User: The target is molybdenum cofactor guanylyltransferase from Erythrobacter mangrovi.

Target sequence: MGGQKPARELGGVSLFRRMSDWAGAQSDLVAISLRDARKSPDRNLPLLIDLEGNLGPIAALHSALAFAKDRGRCSVLLVGCDQPFLPVDLLARLNEELGDSPAVIPVCEGRPQSLAALWRSDPAHLEAFIRSGGRAIWRYADEIGAKRLRWDKSPGKDPFFDVNDMESLAEAERRMRDE

Starting minibinder: SEDELIERLRRAVRASADLREELRRRGGGSSVTVIFFRMELPPGATPEERRAFRAFVREAIEWFEEQIRRLRRRLRQ

Co-folded model of the target and the binder:
């Protein structure tokens, strides 16, 4: 269990390189939250500080919101490192939808994509949620009233497709060959 | 070591962000959004998962160091 992680290659290019090139084309500031869960709590890159015993996506969201707030950036697009087909216009469309809302979550085929969502940089609100016992990013999204944005796709071409094991890697390679 | 790789990545991410901020202060336009990647090594990670994690960290270091070089060239102009 745990699966094969995103160090894999797709078409001879690492998943990270594909995703980082995609990110750099959309924003001038890209950062990483890196966590080794085997180590003592709170050893996270680059900016997870002071969250106790917290694991999973909500810790990454907090570190991202704090990083962005500290640098005067209005929002965070938080993505995983295993989605090689993210749309080139993802940030632009989420920004158009954001308005006064605290966040926008794309929904593709009825599935919310919380790890491809746009969040206003409000670390204090998230801290309060965590302090009250909240742990699930989707519950946080519900509590703050995040918008949902329906994301249409071409048949057989899920843009939010995750590569998280050998089967999904093989499927991603087939998809690339058919293009 | 793994800890050395992680610390190198931390430094590279910070340095890249500092250089972006310096370019912004010179009147360069900037995005209002940070794109943030999440990577976690799960509890009980296998040797294969640890190798993949180290490969990810090395790839990330290379990418951020490339950005640093590009930013330094722009700042010298």
């Amino acid at each position: 269990m745990g699966g094969q992680k995103p160090a894999r290659e797709l078409g001879g290019v690492s998943l990270f390189r594909r995703m980082s090139d995609w990110a750099g084309a959309q924003s001038d500031l890209v950062a990483i939250s890196l966590r080794d869960a085997r180590k003592s709590p709170d050893r996270n890159l680059p900016l997870l500080i002071d969250l106790e015993g917290n694991l999973g996506p909500i810790a990454a969201l907090h570190s991202a919101l704090a990083f962005a707030k500290d640098r005067g950036r209005c929002s965070v697009l938080l993505v995983g490192c295993d989605q090689p087909f993210l749309p080139v216009d993802l940030l632009a469309r989420l920004n158009e939808e954001l308005g006064d809302s605290p966040a926008v979550i794309p929904v593709c085929e009825g599935r919310p994509q919380s790890l491809a969502a746009l969040w206003r940089s409000d670390p204090a609100h998230l801290e309060a949620f965590i302090r009250s016992g909240g742990r699930a990013i989707w519950r946080y999204a519900d509590e703050i009233g995040a918008k949902r944005l329906r994301w249409d796709k071409s048949p057989g071409k899920d843009p939010f497709f995750d590569v998280n094991d050998m089967e999904s890697l093989a499927e991603a390679e087939r998809r690339m060959r058919d293009e | 070591s793994e800890d050395e790789l992680i610390e190198r990545l931390r430094r590279a991410v910070r340095a890249s962000a500092d250089l972006r901020e310096e370019l912004r202060r010179r009147g360069g336009g900037s995005s209002v959004t940070v794109i943030f990647f999440r990577m976690e090594l799960p509890p009980g990670a296998t040797p294969e998962e640890r190798r993949a994690f180290r490969a990810f960290v090395r790839e990330a270091i290379e990418w951020f160091e490339e950005q640093i070089r590009r930013l330094r060239r722009r700042l010298r102009q």

Reply: Every structure and outcome here is computed, and none rests on a binding measurement.

User: Binder loop residue S31 touches target S27, D28 and R73, and strand residue E40 forms a salt bridge with target R35. Is S31W with E40V bad news for binding?

Reply: Yes, predicted binding weakens, so the starting design stays. W31 only grazes R73, and V40 rests against R35 without pairing with its charge. Either loss could be responsible.

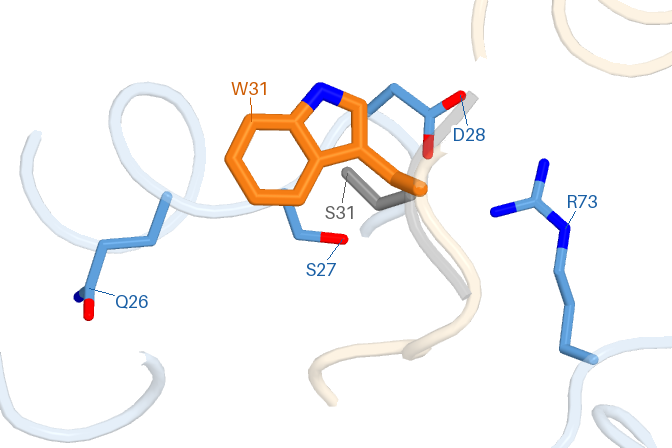
S31W near target S27, D28 and R73, with the old side chain gray, the new one orange and target residues blue. The close-ups each come from a single predicted structure, whose polar contacts are dashed; the text goes by what most predictions agree on, which may be fewer bonds.

User: D3, in the binder's first helix, pairs with target K39. Does D3L retain, exceed or fall short of the starting design's binding?

Reply: It is predicted to fall short. Leucine finds no steady contact, so the lost salt bridge probably matters.

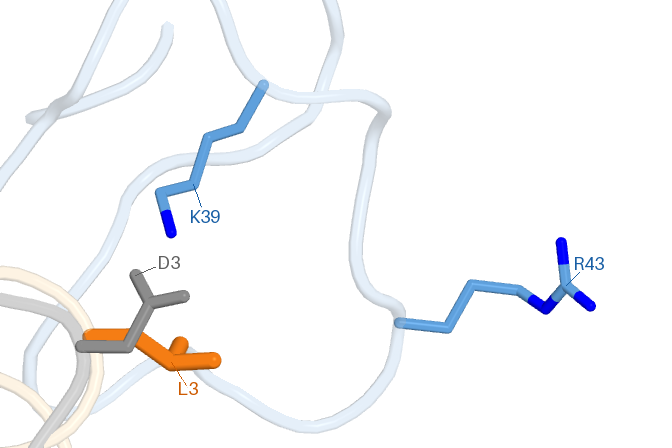
D3L near target K39 and R43.

User: Binder strand residue T33 hydrogen-bonds to target S27 and S75 and lies against V76, L77 and L91. How does T33L affect recognition?

Reply: Predicted recognition suffers. Leucine makes only glancing contacts and loses both hydrogen bonds, suggesting that this spot suits a small side chain with a hydroxyl.

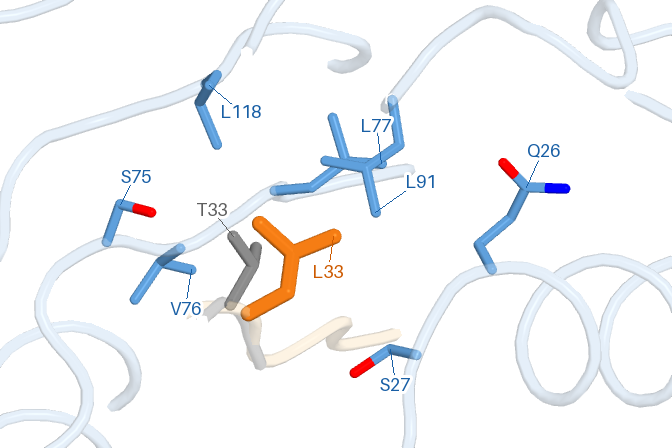
T33L among target S27, S75, V76, L77 and L91.

User: R10, in the binder's first helix, just brushes target N44. Can R10I be regarded as beneficial?

Reply: No, it is predicted to be detrimental. Isoleucine makes no steady contact, but arginine makes so little in this model that the contacts leave the drop unexplained.

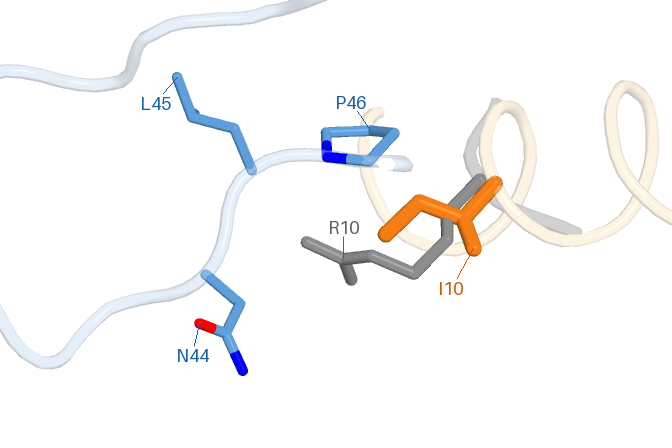
R10I near target N44, L45 and P46.

User: R14, on the same helix, has no steady target contact. Would the R14L variant outcompete the starting design?

Reply: Plausibly yes: predicted binding improves, and R14L is carried forward. Leucine lightly touches target F67 and R71. Removing a positive charge near R71 may help more than this faint packing.

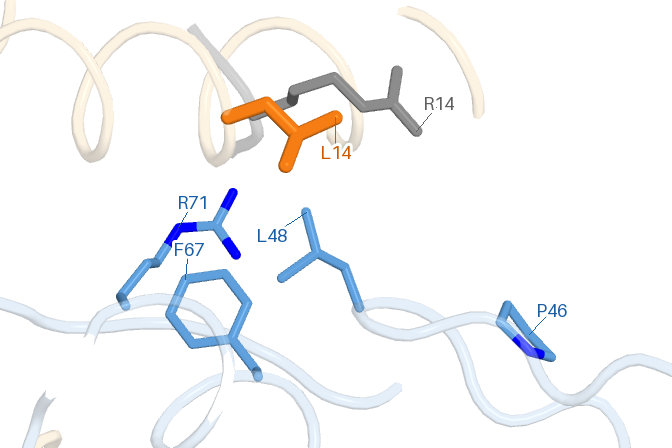
R14L near target F67 and R71.

User: Binder L9, in the first helix, touches target I32, and strand residue I35 meets target A23, S27 and L77. W63, in the second helix, covers target F16, R17, S20 and V30. Are L9Y, I35V and W63N together bad news?

Reply: Yes, predicted binding is far weaker. Y9 adds a hydrogen bond to the I32 backbone, but V35 loses S27, and N63 keeps only F16 and S20. Losing tryptophan's broad surface is a plausible cause, though no mutation is isolated.

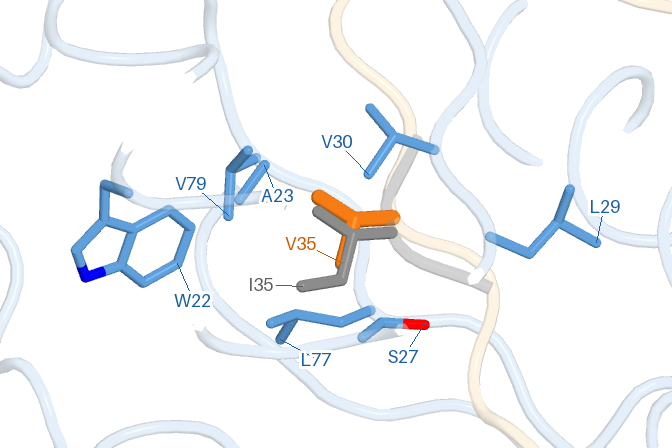
I35V among target A23, S27 and L77.

User: Binder A17, in the first helix, grazes target L29, F67 and R71, while A60, in the second, touches target F16. I35 sits as before. How does A17V with I35L and A60W compare with the best design so far?

Reply: Its computed binding falls short. V17 settles against L29 and F67, L35 trades target S27 for W22, V30 and V79, and W60 adds target I32. However, binder S31 loses target S27 and D28, so the added bulk may disturb the fit elsewhere.

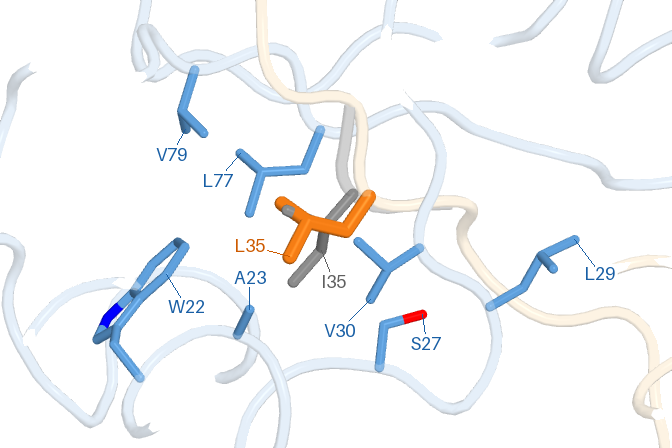
I35L among target W22, A23, V30, L77 and V79.

User: Binder E21, in the first helix, brushes target R71, and strand residue F37 contacts target F16, M19, S20, A23, V30 and V79. Can you help me understand the effect of E21D with F37I?

Reply: Predicted recognition improves, and both are kept. D21 forms salt bridges with target R71 and R73. I37 fits against target M19, S20 and C81, while binder R38 gains a backbone hydrogen bond to C81. Better charge pairing or a better-seated strand could explain the gain.

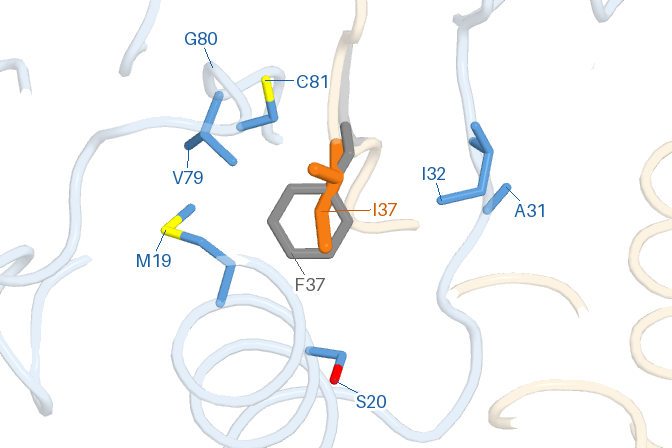
F37I among target M19, S20 and C81.

User: Binder S31 touches target S27 and R73, and T33 hydrogen-bonds to target S27 and S75. Is S31Y with T33V beneficial?

Reply: No, it is predicted to be strongly detrimental. The binder shifts, Y31 makes only faint contacts, and V33 loses both hydrogen bonds. Binder V32 also loses its backbone bond to target C74. Valine resembles threonine in shape, so the missing hydroxyl is a suspect, although tyrosine may contribute.

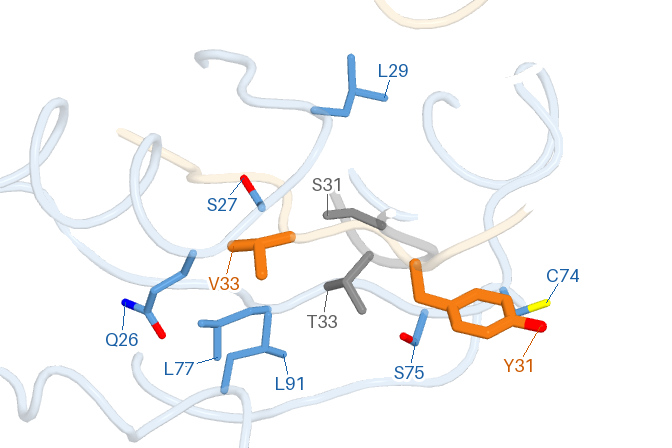
T33V and S31Y near target S27, C74, S75 and L77.

User: Binder S16, in the first helix, has no steady contact, while S31 and I35 both lean on target S27. Would a variant with S16H, S31Y and I35L outcompete the best design so far?

Reply: Plausibly not; they are evenly matched in the predictions, so nothing is adopted. H16 reaches target L29, Y31 keeps its backbone bond to target R73, and L35 meets target W22 and Q26. S31Y and I35L are tolerable here, casting suspicion on their earlier partners, unless H16 compensates.

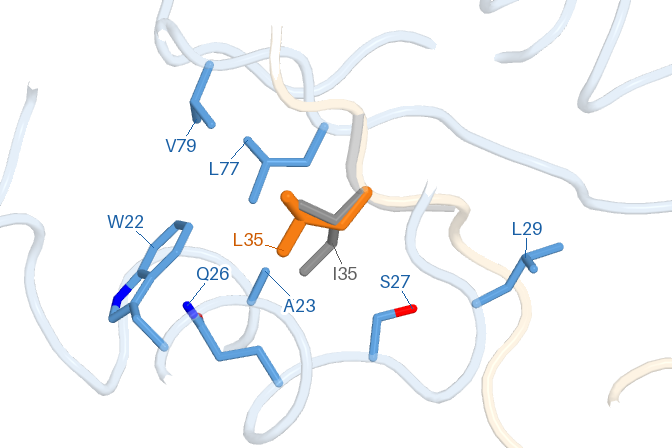
I35L among target W22, A23, Q26 and L77.

User: Binder R20, in the first helix, touches target L29 and hydrogen-bonds to D28. In the second, E49 has no steady contact, and F56 meets target F16, I32, L34 and C81. Is combining R20Q, E49Q and F56N bad news?

Reply: No, it is good news for predicted binding, and all three are kept. Q20 still touches D28, Q49 stays free, and N56 only skims the target. Binder S30 and S31 gain contacts with D28, which may help, but the contacts do not fully explain an improvement despite so much lost packing.

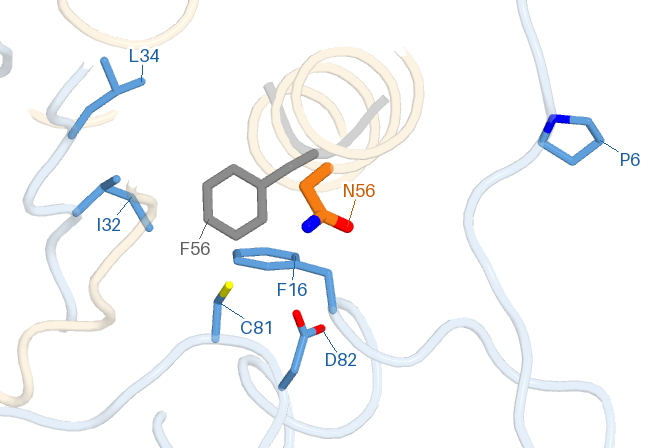
F56N near target F16, L34, C81 and D82.

User: Binder strand residue F36 nestles among target A31, I32, S33, A64, F67 and L78. In the second helix, E48 pairs with target R8, and W63 hydrogen-bonds to target S20 and D21. Does a variant with F36Y, E48A and W63F retain the binding of the best design so far?

Reply: It is expected to fall short. Y36 keeps the same neighbours, but A48 loses the salt bridge, and F63 loses both hydrogen bonds and some packing. Those losses may explain it, though burying tyrosine's hydroxyl could also cost something.

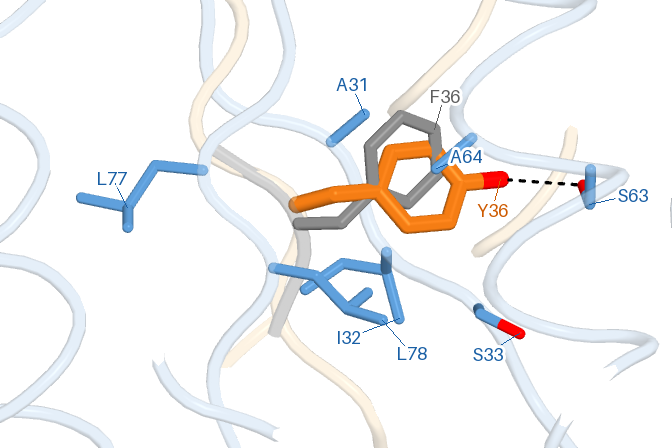
F36Y among target A31, I32, A64 and L78.

User: In the binder's helices, E2 pairs with target K39 near D36, E7 has no steady contact, and E59 touches target A7, S14 and F16. What do E2D, E7Q and E59Q do to recognition?

Reply: Predicted recognition is essentially the same, and they are not kept. D2 pairs with target R38 instead, Q7 stays free, and Q59 preserves a hydrogen bond to S14, which apparently needs no charge.

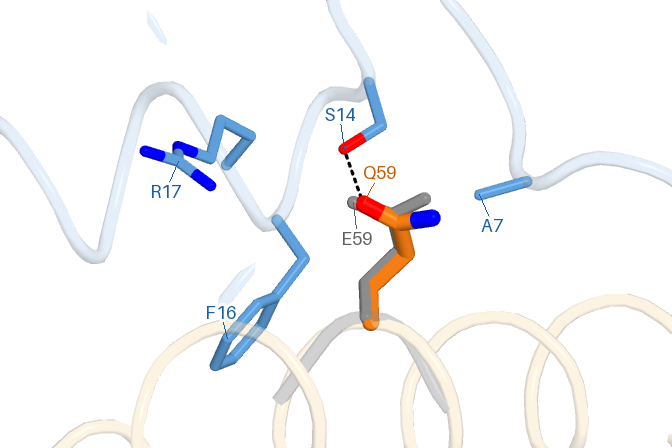
E59Q near target A7, S14 and F16.

User: E66, in the binder's second helix, forms a salt bridge with target R17. Can E66D be considered beneficial?

Reply: No, it is predicted to be inconsequential and is left out. Aspartate keeps the bridge, so either acid seems to reach.

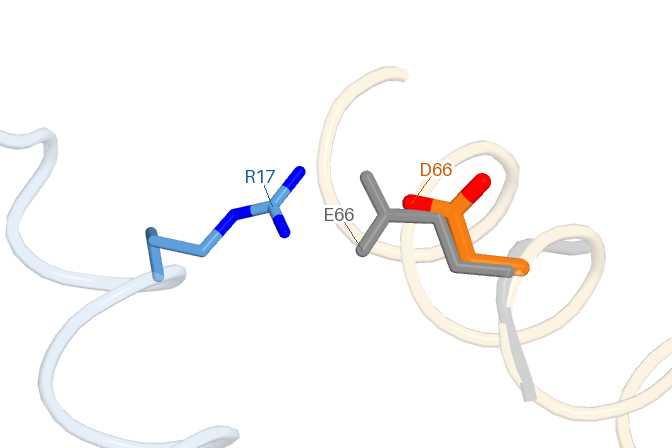
E66D beside target R17.

User: I6, in the binder's first helix, rests on target L34. Would I6V outcompete the best design so far?

Reply: Probably not; modelled binding is about equal, so I6 stays. Valine touches target L34 and L45, suggesting that a smaller hydrophobic group suffices.

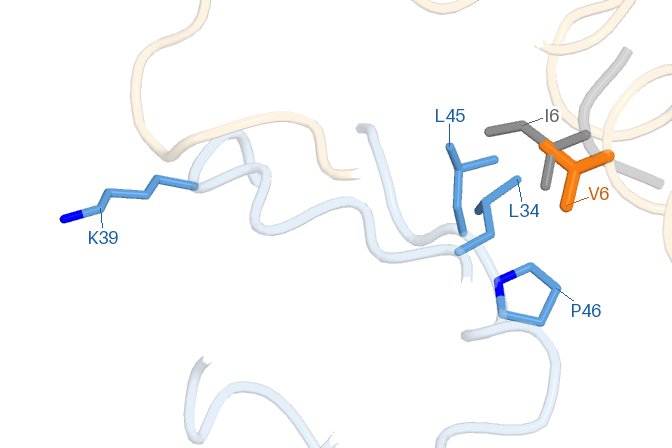
I6V near target L34 and L45.

User: R50, in the binder's second helix, pairs with target D36 but lies close to target R38. Is R50M bad news?

Reply: It is predicted to be neither good nor bad, so R50 stays. Methionine merely grazes target R38, and removing an attraction along with a repulsion may cancel out.

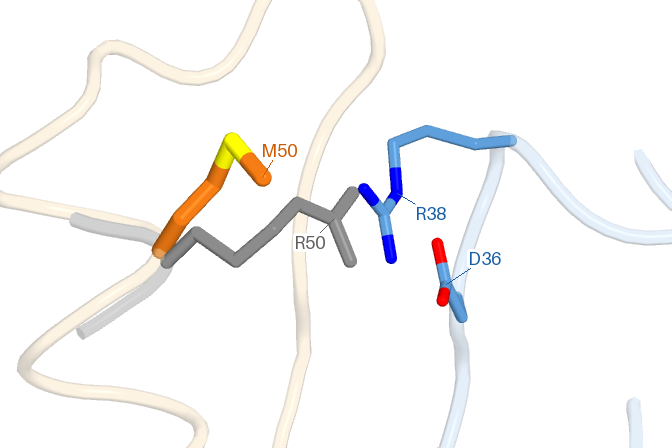
R50M near target D36 and R38.

User: Binder strand residue V34 sits against target L29, F67, A68 and R73. Does V34M match, exceed or fall short of the best design so far?

Reply: Its predicted binding falls short. Methionine keeps the backbone bonds and swaps target R73 for A31, while binder S31 loses contacts with target S27 and D28. The longer side chain may unsettle that loop, and it favors strands less than valine does.

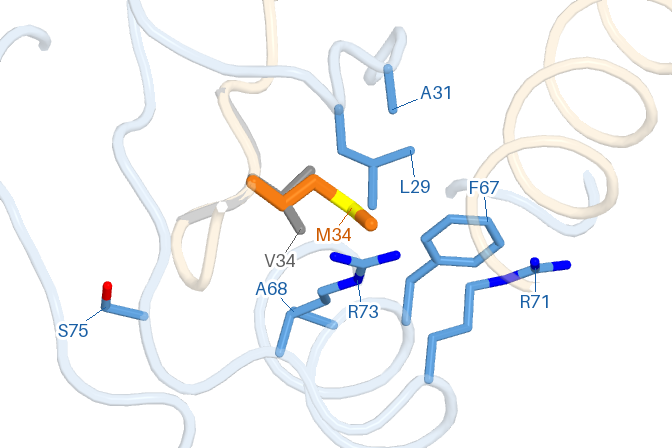
V34M among target L29, A31, F67 and A68.

User: Which design is best overall, and what does this target want from a binder?

Reply: The best carries R14L, R20Q, E21D, F37I, E49Q and F56N. It is predicted to bind far better than the start, with a confidently modelled interface.

Final sequence: SEDELIERLRRAVLASADLQDELRRRGGGSSVTVIFIRMELPPGATPEQRRAFRANVREAIEWFEEQIRRLRRRLRQ

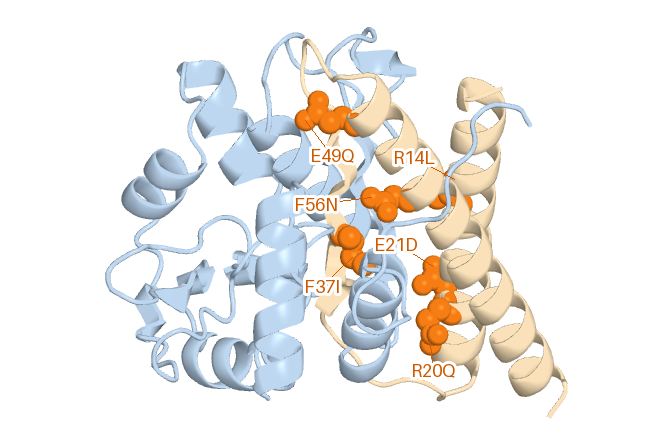
The final complex, with the target pale blue, the binder pale orange and side chains that differ from the start as orange spheres.

The predictions favor a binder strand, spanning positions 33 to 41, whose backbone pairs with target strands on both sides. Along it, they favor threonine at 33 for bonding to target S75, compact valine at 34, and hydrophobic side chains at 35 to 37, with phenylalanine at 36 and isoleucine at 37 in the best design.

On the binder's helices, they favor acids at 3, 21 and 66, facing target K39, R71 and R17 respectively, plus arginine at 10, leucine at 14 and tryptophan at 63. Support for 21 and 63, as for 35 to 37, comes only from combined mutations. Binder positions 6, 59 and 66 accept conservative changes, and 56 need not be aromatic.

The predictions disfavor hydrophobic replacements at binder positions 3, 10 and 33, and methionine at 34. They also caution against extra bulk that gains local packing while loosening the binder's loop from target S27 and D28.